# Shaping a helical minibinder against QueE

The starting design is an 84-residue minibinder that rests its first and third helices against a loop-rich surface of its target, 7-carboxy-7-deazaguanine synthase (QueE) from Hyperthermus butylicus.

Target sequence: MSRSARRKTSALNTVLRVVEVFASIQGEGPFTGTYSVFVRLAGCNLRCPFCDTRYAWSLEAGKPLGVEELVEEIARYEPSLVVITGGEPLLQRHPLNSLVEGLESLGLRVQLETNGILPAPARDEQLWRVYHVVSPKDVPVRVPGAKLHPSWVDYARATGRAWFKFLVANEQHVREVAEYVAKLGIPRSRVYIMPLTPEKLDMKELLELHSRIASLAVKWRLNFSPRLHLLVQLP

Starting design: SPEDVIREIDETLAKVWELTVKALEAARRGNLEEAARYLREALELMRKAAELARRIGHEELEREIREYIELIERLIEIIREQRE

This is the structural model for those sequences.
């Protein structure tokens, strides 16, 4: 089989369009509290009205970084977790698989954040082996173009490496989430509800919202996700 | 009705993203012509969706779809750079 110079060059020079790399804590979902390095990839296939990272929507917001250089940069932080987020990271799927391969070769633990519109990983992808937090945007507040790809439910069942996280503001939202996950066959143990935080809440309001949503999580027997980084004022 | 048109736009966007995944997978296997074919089909569907949004006067949705067109065009350019 031909080993074209273009194919070899592409593998050696695989690049990602990266908005930012920074250390913080994972403030959401099953790995809340973990010392993490965040890699925010450019480009998004949604325009969520309450997105707090609008600056990552355009691919032009990202700088091209070689995957090998990025692995070395991430490794210098000595993270307990590498969180790949964005925009929507799966838009850059091919170089993302290369990044995951590099990170795993160093024994680094990886978690992906996705809106779930693009399909779950195939078995022959490096992404198959990492953890995923899937945030569908078609419930409770539907964003145009959002539809969870059904492969994510199959992937979660097959691997146990996916969880589903939903922004909620009130009990009606929680009811809609409960109906949605039941219809899709997603077990409650894989479901997180998280406060939908409007911009410019003061700390008291933020704590009250967390308390209300946490109480609803208990009432509805769902997992609760904080937005811990907001509570402790980290990026 | 405008609600029926919005539902058609939603379905069209879902198909566009499926085509985008097929294109990225074809590019990963080195099938750059196949990848380009999928992305050109995705662009045609996006332009149809943008026209549908314009017809019902939904200016914000039309603007968002035109941003998605730019995203797909940029993905095609990135794939062409890999041919170099």
């Amino acid at each position: 089989m031909s080993r074209s110079a273009r194919r070899k060059t592409s593998a050696l020079n695989t690049v990602l369009r990266v908005v930012e790399v920074f250390a913080s804590i994972q403030g959401e979902g099953p790995f809340t509290g973990t010392y993490s390095v965040f890699v925010r990839l450019a480009g998004c296939n949604l325009r969520c009205p309450f997105c707090d990272t609008r600056y990552a929507w355009s691919l032009e917001a990202g700088k091209p970084l070689g995957v090998e250089e990025l692995v070395e940069e991430i490794a210098r932080y000595e993270p307990s977790l590498v969180v790949i987020t964005g925009g929507e990271p799966l838009l850059q799927r091919h170089p993302l698989n290369s990044l995951v391969e590099g990170l795993e070769s160093l024994g680094l633990r990886v978690q992906l954040e996705t809106n779930g519109i693009l399909p779950a990983p195939a078995r022959d992808e490096q992404l198959w082996r990492v953890y995923h937090v899937v945030s569908p945007k078609d419930v409770p507040v539907r964003v145009p173009g959002a539809k969870l790809h059904p492969s994510w439910v199959d992937y979660a069942r097959a691997t146990g490496r996916a969880w589903f996280k939903f922004l909620v503001a009130n009990e009606q939202h929680v009811r809609e989430v409960a109906e949605y996950v039941a219809k899709l066959g997603i077990p409650r143990s894989r479901v997180y509800i998280m406060p939908l935080t409007p911009e410019k809440l003061d700390m008291k309001e933020l704590l009250e919202l967390h308390s209300r949503i946490a109480s609803l999580a208990v009432k509805w027997r769902l997992n609760f996700s904080p937005r811990l980084h907001l509570l402790v004022q980290l990026p | 009705s405008p609600e029926d048109v919005i539902r058609e736009i939603d379905e069209t966007l879902a198909k566009v993203w499926e085509l985008t995944v097929k294109a990225l997978e074809a590019a990963r296997r080195g099938n750059l012509e196949e990848a380009a074919r999928y992305l050109r089909e995705a662009l045609e569907l996006m332009r149809k969706a943008a026209e549908l949004a314009r017809r019902i006067g939904h200016e914000e949705l039309e603007r968002e779809i035109r941003e998605y067109i730019e995203l797909i065009e940029r993905l095609i350019e990135i794939i062409r750079e890999q041919r170099e």

Every structure and outcome here comes from computational prediction, with nothing measured in a laboratory.

On binder helix 1, Leu13, Trp17 and Val21 lie against target loops, flanked by salt bridges from Asp10 to target Arg142 and from Arg28 to target Asp124. On helix 3, Glu64, Glu67 and Tyr68 surround target Arg47, while Leu71 and Arg74 meet target Leu59. This design is the first lead.

## The middle of helix 1

Q: Binder Val21 touches target Leu118 and Pro119. How should V21S rank against the current lead in predicted binding?

A: Far above it, so V21S is carried forward. Ser21 keeps only the Pro119 contact, and binder Arg28 now reaches target Glu125. A smaller, unbranched side chain may let the helix settle better against this loop.

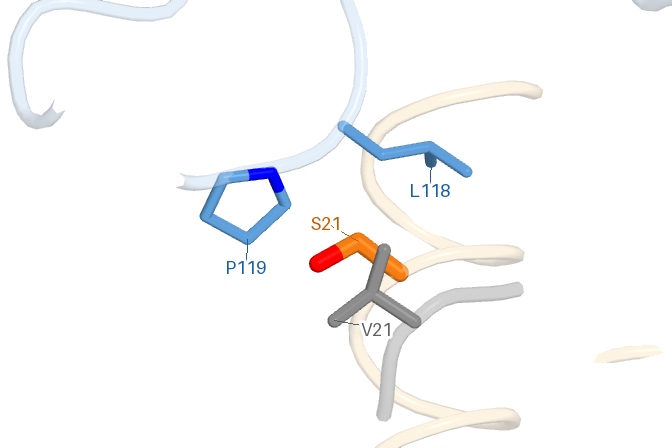
V21S beside target Leu118 and Pro119, with the old side chain gray, the new one orange and target residues blue. Here and below, any dashes link polar atoms that lie close in one sampled model; some don't hold up in repeat predictions, and the text doesn't count them.

Q: Binder Thr20 grazes target Leu91, and Ser21 meets target Pro119. True or false: T20L+S21A is predicted to favor binding over the current lead.

A: False; predicted binding is about the same, and the lead stays. Leu20 contacts target Leu91 and Leu118, and Ala21 keeps Pro119. Binder Leu75 gains target Leu59, but binder Leu24 loses Leu91, so hydrophobic contacts may simply be traded.

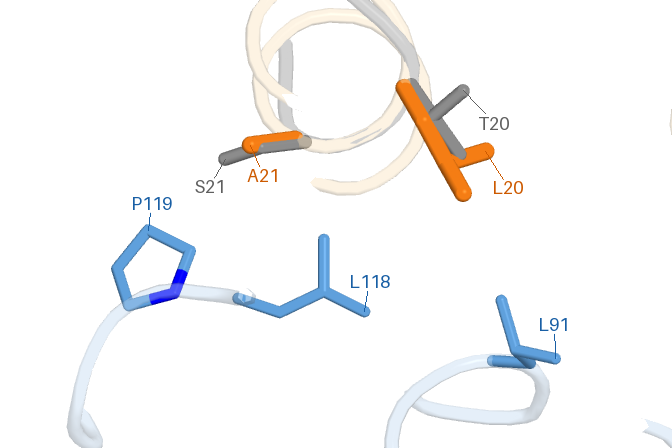
T20L+S21A with target Leu91, Leu118 and Pro119.

Q: Binder Trp17 lies against target Asn45 and Ile117 and hydrogen-bonds to the Asn45 backbone; binder Ile78 brushes target Arg17 and Leu59. Should W17N+I78W be considered a gain-of-binding design?

A: No, it is predicted to lose binding heavily and is dropped. The binder cannot be placed reliably, so its contacts are unknown. Losing the broad indole ring is a plausible cause, though added bulk at position 78 may contribute.

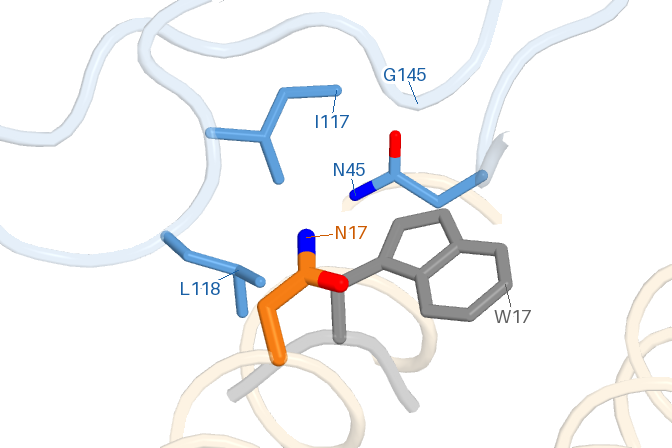
W17N with target Asn45, Ile117, Leu118 and Gly145.

Q: W17F+S21A replaces the same tryptophan, plus the serine facing target Pro119. Claim: it is a better predicted binder than the current lead. Agree or disagree?

A: Disagree; its modelled binding is far worse, and the lead stays. Ala21 keeps Pro119, and Phe17 touches target Asn45, Leu46, Ile117 and Gly145 but cannot donate the hydrogen bond. Binder Glu67 and Tyr68 also lose contacts around target Leu46 and Arg47, suggesting that tryptophan helps seat both helices.

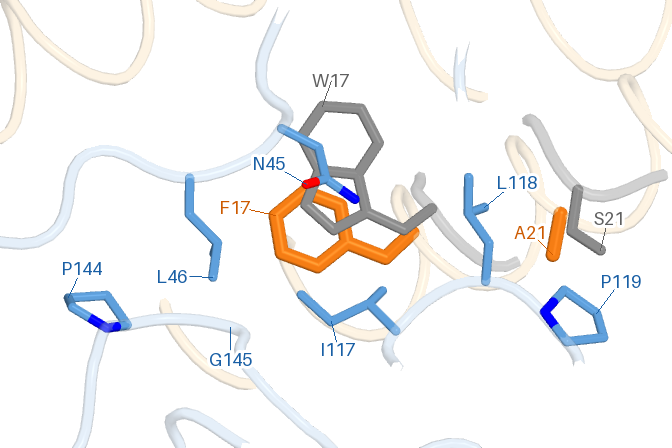
W17F+S21A among target residues including Asn45, Leu46, Ile117 and Pro119.

Q: Binder Arg7 has no lasting target contact, while Ser21 meets target Pro119. Is predicted binding preserved in R7E+S21A?

A: Preserved and slightly improved, making this the current lead. Glu7 stays off the target, and Ala21 retains Pro119. Alanine favors helices and suits a nonpolar neighbor, but either substitution could account for the gain.

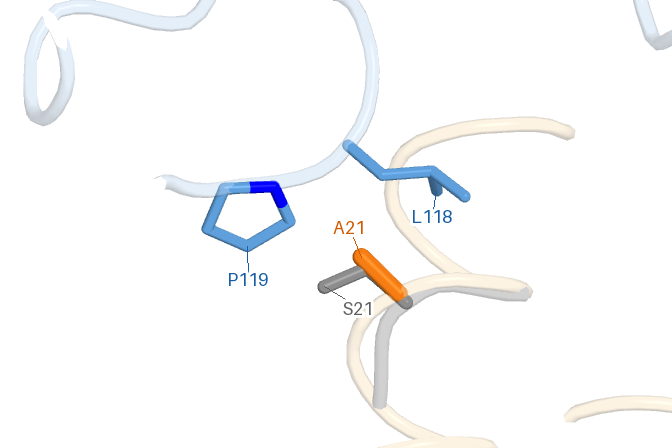
S21A beside target Leu118 and Pro119.

## Along helix 3

Q: Binder Glu64 leans on target Arg47, and Glu7 has no target partner. Where should E7R+E64M rank against the current lead in predicted binding?

A: Below it, so neither substitution is kept. Arg7 remains unengaged, Met64 touches target Arg47 and Pro144, and contacts appear elsewhere. Removing a negative charge beside Arg47 may outweigh these additions, although the reversal at position 7 could also matter.

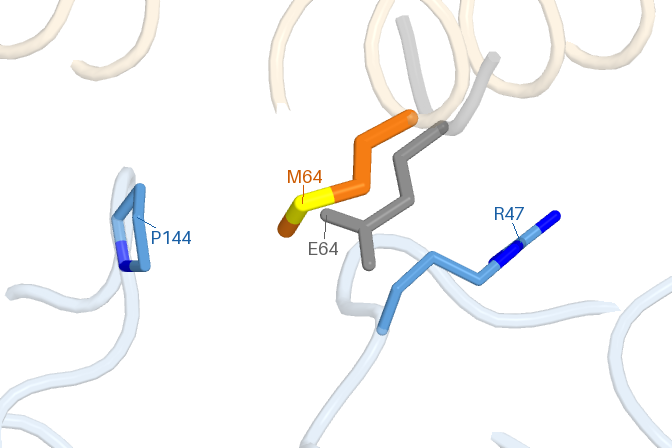
E64M with target Arg47 and Pro144.

Q: Binder Tyr68 covers target Asn45, Leu46 and Arg47 and hydrogen-bonds to the Arg47 backbone. True or false: E7R+Y68W is expected to favor binding over the current lead.

A: False; it is expected to disfavor binding and is set aside. Trp68 covers the same residues but bonds to the backbone of target Cys44 instead. Binder Glu67 loses its packing against Arg47, and binder Arg74 its salt bridge to target Glu60, perhaps because the larger ring displaces helix 3.

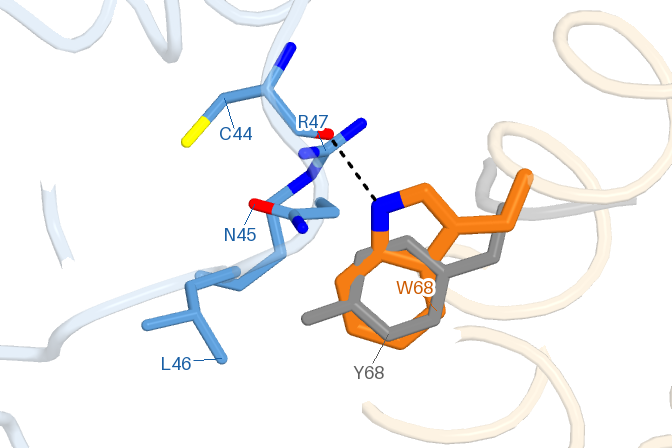
Y68W against target Cys44, Asn45, Leu46 and Arg47.

Q: Neither Glu7 nor Gln82 of the binder touches the target consistently. Does E7R+Q82L count as a gain-of-binding design?

A: No, computed binding falls sharply, and the lead stays. No dependable bound arrangement emerges, and the earlier contacts do not explain the loss.

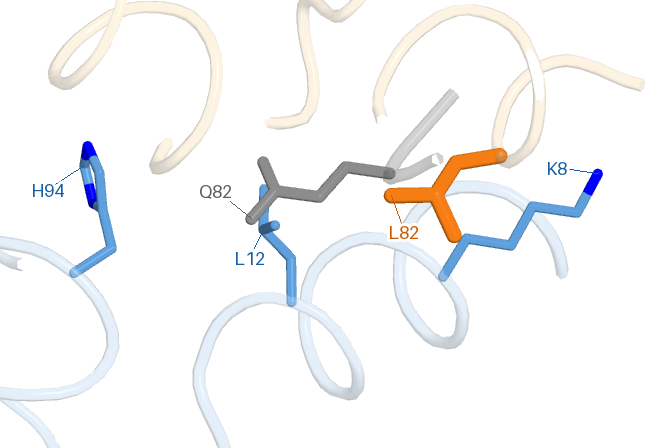
Q82L with target Lys8, Leu12 and His94.

## The interface rim and helix 2

Q: Binder Thr20 skims target Leu91, while binder Glu7, Ala27, Ala36 and Leu39 lack regular target partners. Claim: E7R+T20V+A27Q+A36E+L39Q is a better predicted binder than the current lead. Agree or disagree?

A: Agree, it is predicted to bind slightly better and becomes the current lead. Val20 still only skims Leu91, and the other new residues stay unengaged. Binder Gln82 gains a hydrogen bond to target Asn13. The benefit may be indirect, and no single substitution can be credited.

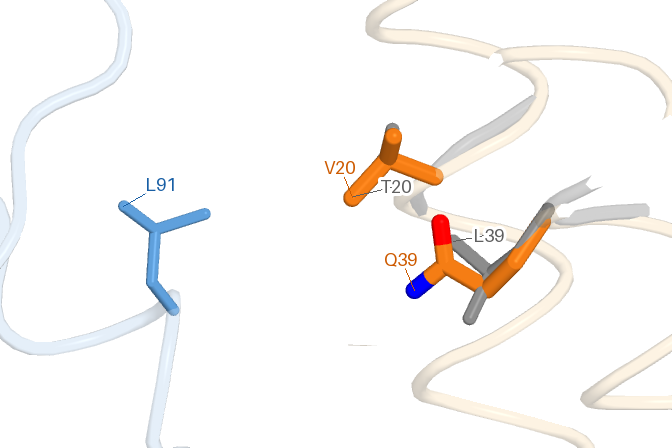
T20V and L39Q, shown with target Leu91.

Q: Binder Arg7 and Gln27 make no persistent target contact. Does R7E+Q27E preserve predicted binding?

A: Yes, essentially, and the lead is unchanged. Neither glutamate engages the target, which probably explains why the added negative charge is tolerated.

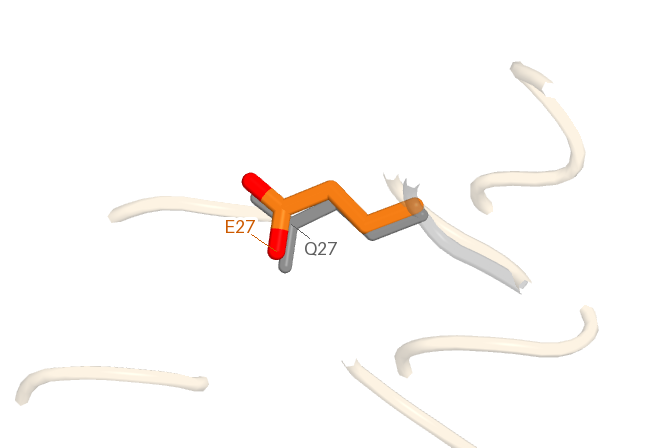
Q27E, with no target residue near enough to be drawn.

Q: Binder Gln82 hydrogen-bonds to target Asn13, while Gln27 is free of the target. How should Q27E+Q82D rank against the current lead in modelled binding?

A: Level with it, so the lead stays. Asp82 trades the hydrogen bond for contact with target Leu12, and Glu27 brushes target Leu12 and His94. New packing elsewhere may offset the loss of binder Trp17's hydrogen bond and of salt bridges to target Asp124 and Glu125.

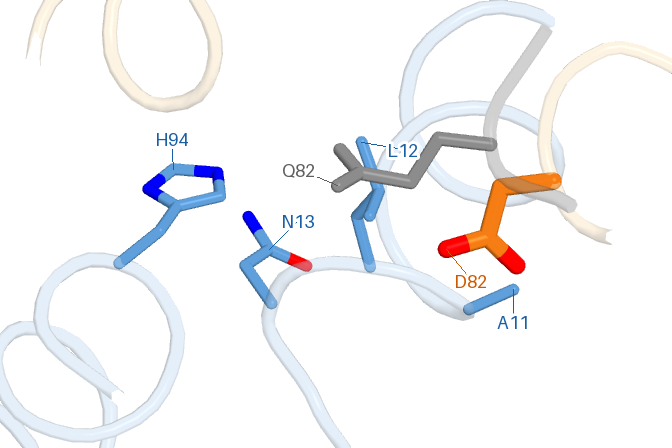
Q82D near target Ala11, Leu12, Asn13 and His94.

Q: Binder Gln27 and Glu77 both lack a stable target partner. True or false: Q27E+E77R is predicted to favor binding over the current lead.

A: False; predicted binding is about unchanged, and the pair is not kept. Arg77 forms a salt bridge with target Glu60, and Glu27 grazes target His94. Binder Arg29 and Gln82 lose their links to target Asp124 and Asn13, possibly cancelling any benefit.

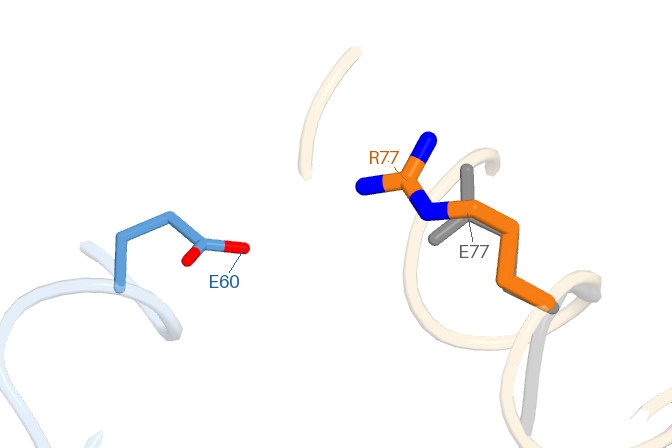
E77R beside target Glu60.

## Around target Leu91 and His94

Q: Binder Arg28 pairs with target Asp124 and Glu125, binder Leu71 sits against target Leu59 and Leu91, and binder Leu75 just reaches Leu91. Should R28D+L71F+L75F be considered a gain-of-binding design?

A: No, it shows a large predicted loss and is dropped. Asp28 hydrogen-bonds to target His94 in place of the salt bridges. Phe71 adds target Gly43 and Cys44, Phe75 stays marginal, and binder Leu13, Trp17 and Leu24 each lose an interaction. Charge reversal near an acidic loop, crowding by the rings, or both may be responsible.

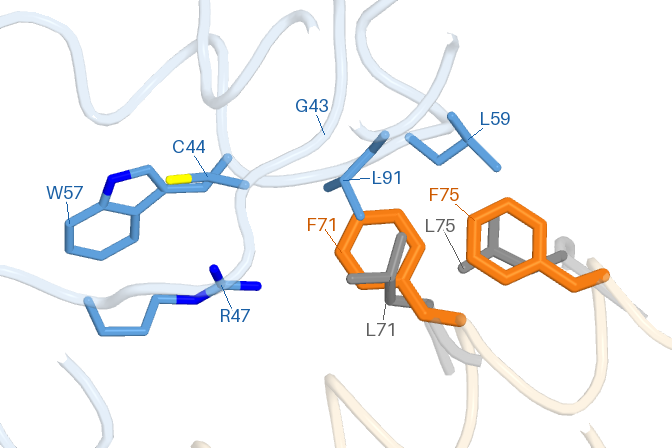
L71F and L75F among target residues including Gly43, Cys44, Leu59 and Leu91.

Q: Binder Glu25 and Gln27 have no sustained target contact. Claim: E25A+Q27E is a better predicted binder than the current lead. Agree or disagree?

A: Disagree; computed binding is about equal, and the lead stays. Ala25 remains unengaged, and Glu27 skims target His94. Binder Leu24 and Arg28 gain contacts with target Arg93 and His94, perhaps balancing polar links lost by binder Trp17, Arg29 and Gln82.

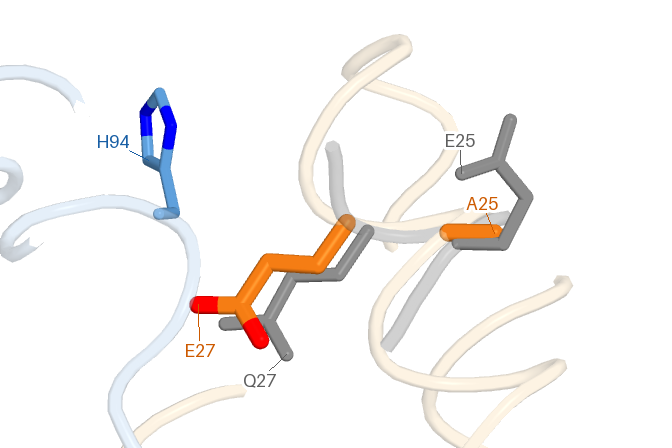
E25A+Q27E with target His94.

## The whole interface

The best design overall carries T20V+V21A+A27Q+A36E+L39Q relative to the start. It is predicted to bind far better than the starting design, with a confidently modelled interface.

Final design: SPEDVIREIDETLAKVWELVAKALEAQRRGNLEEAERYQREALELMRKAAELARRIGHEELEREIREYIELIERLIEIIREQRE

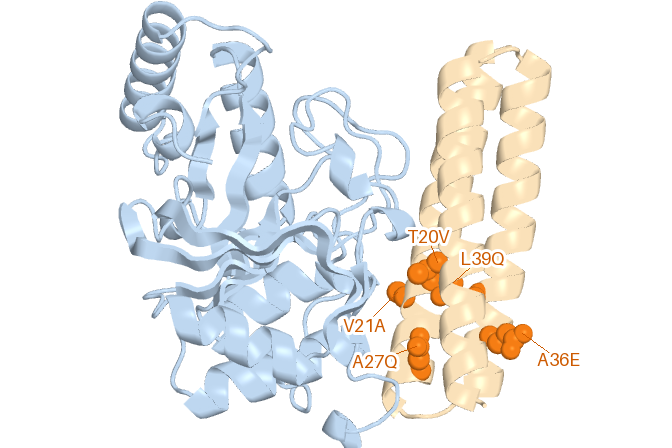
The final complex, with the target pale blue, the binder pale orange and side chains that differ from the start as orange spheres.

On binder helix 1, the predictions favor tryptophan at 17 against target Asn45 and Ile117, and a small residue, serine or alanine, at 21 against target Pro119. Shrinking Val21 is the only large gain traced to one substitution. Binder Leu13 and Leu24 supply nonpolar packing, while acidic Asp10 faces target Arg142 and basic Arg28 and Arg29 face the target's Asp124–Glu125 loop.

On helix 3, they favor glutamates at 64 and 67 and tyrosine at 68 around target Arg47, with leucine at 71 against target Leu59 and Leu91. Binder Arg74 pairs with target Glu60, and position 82 accepts polar glutamine or aspartate.

The predictions argue against replacing binder Trp17, enlarging Tyr68 or the leucines at 71 and 75, reversing the charge of Arg28, or making position 64 or 82 hydrophobic, though each warning comes from combined substitutions. Extra contacts alone are a poor guide to better predicted binding.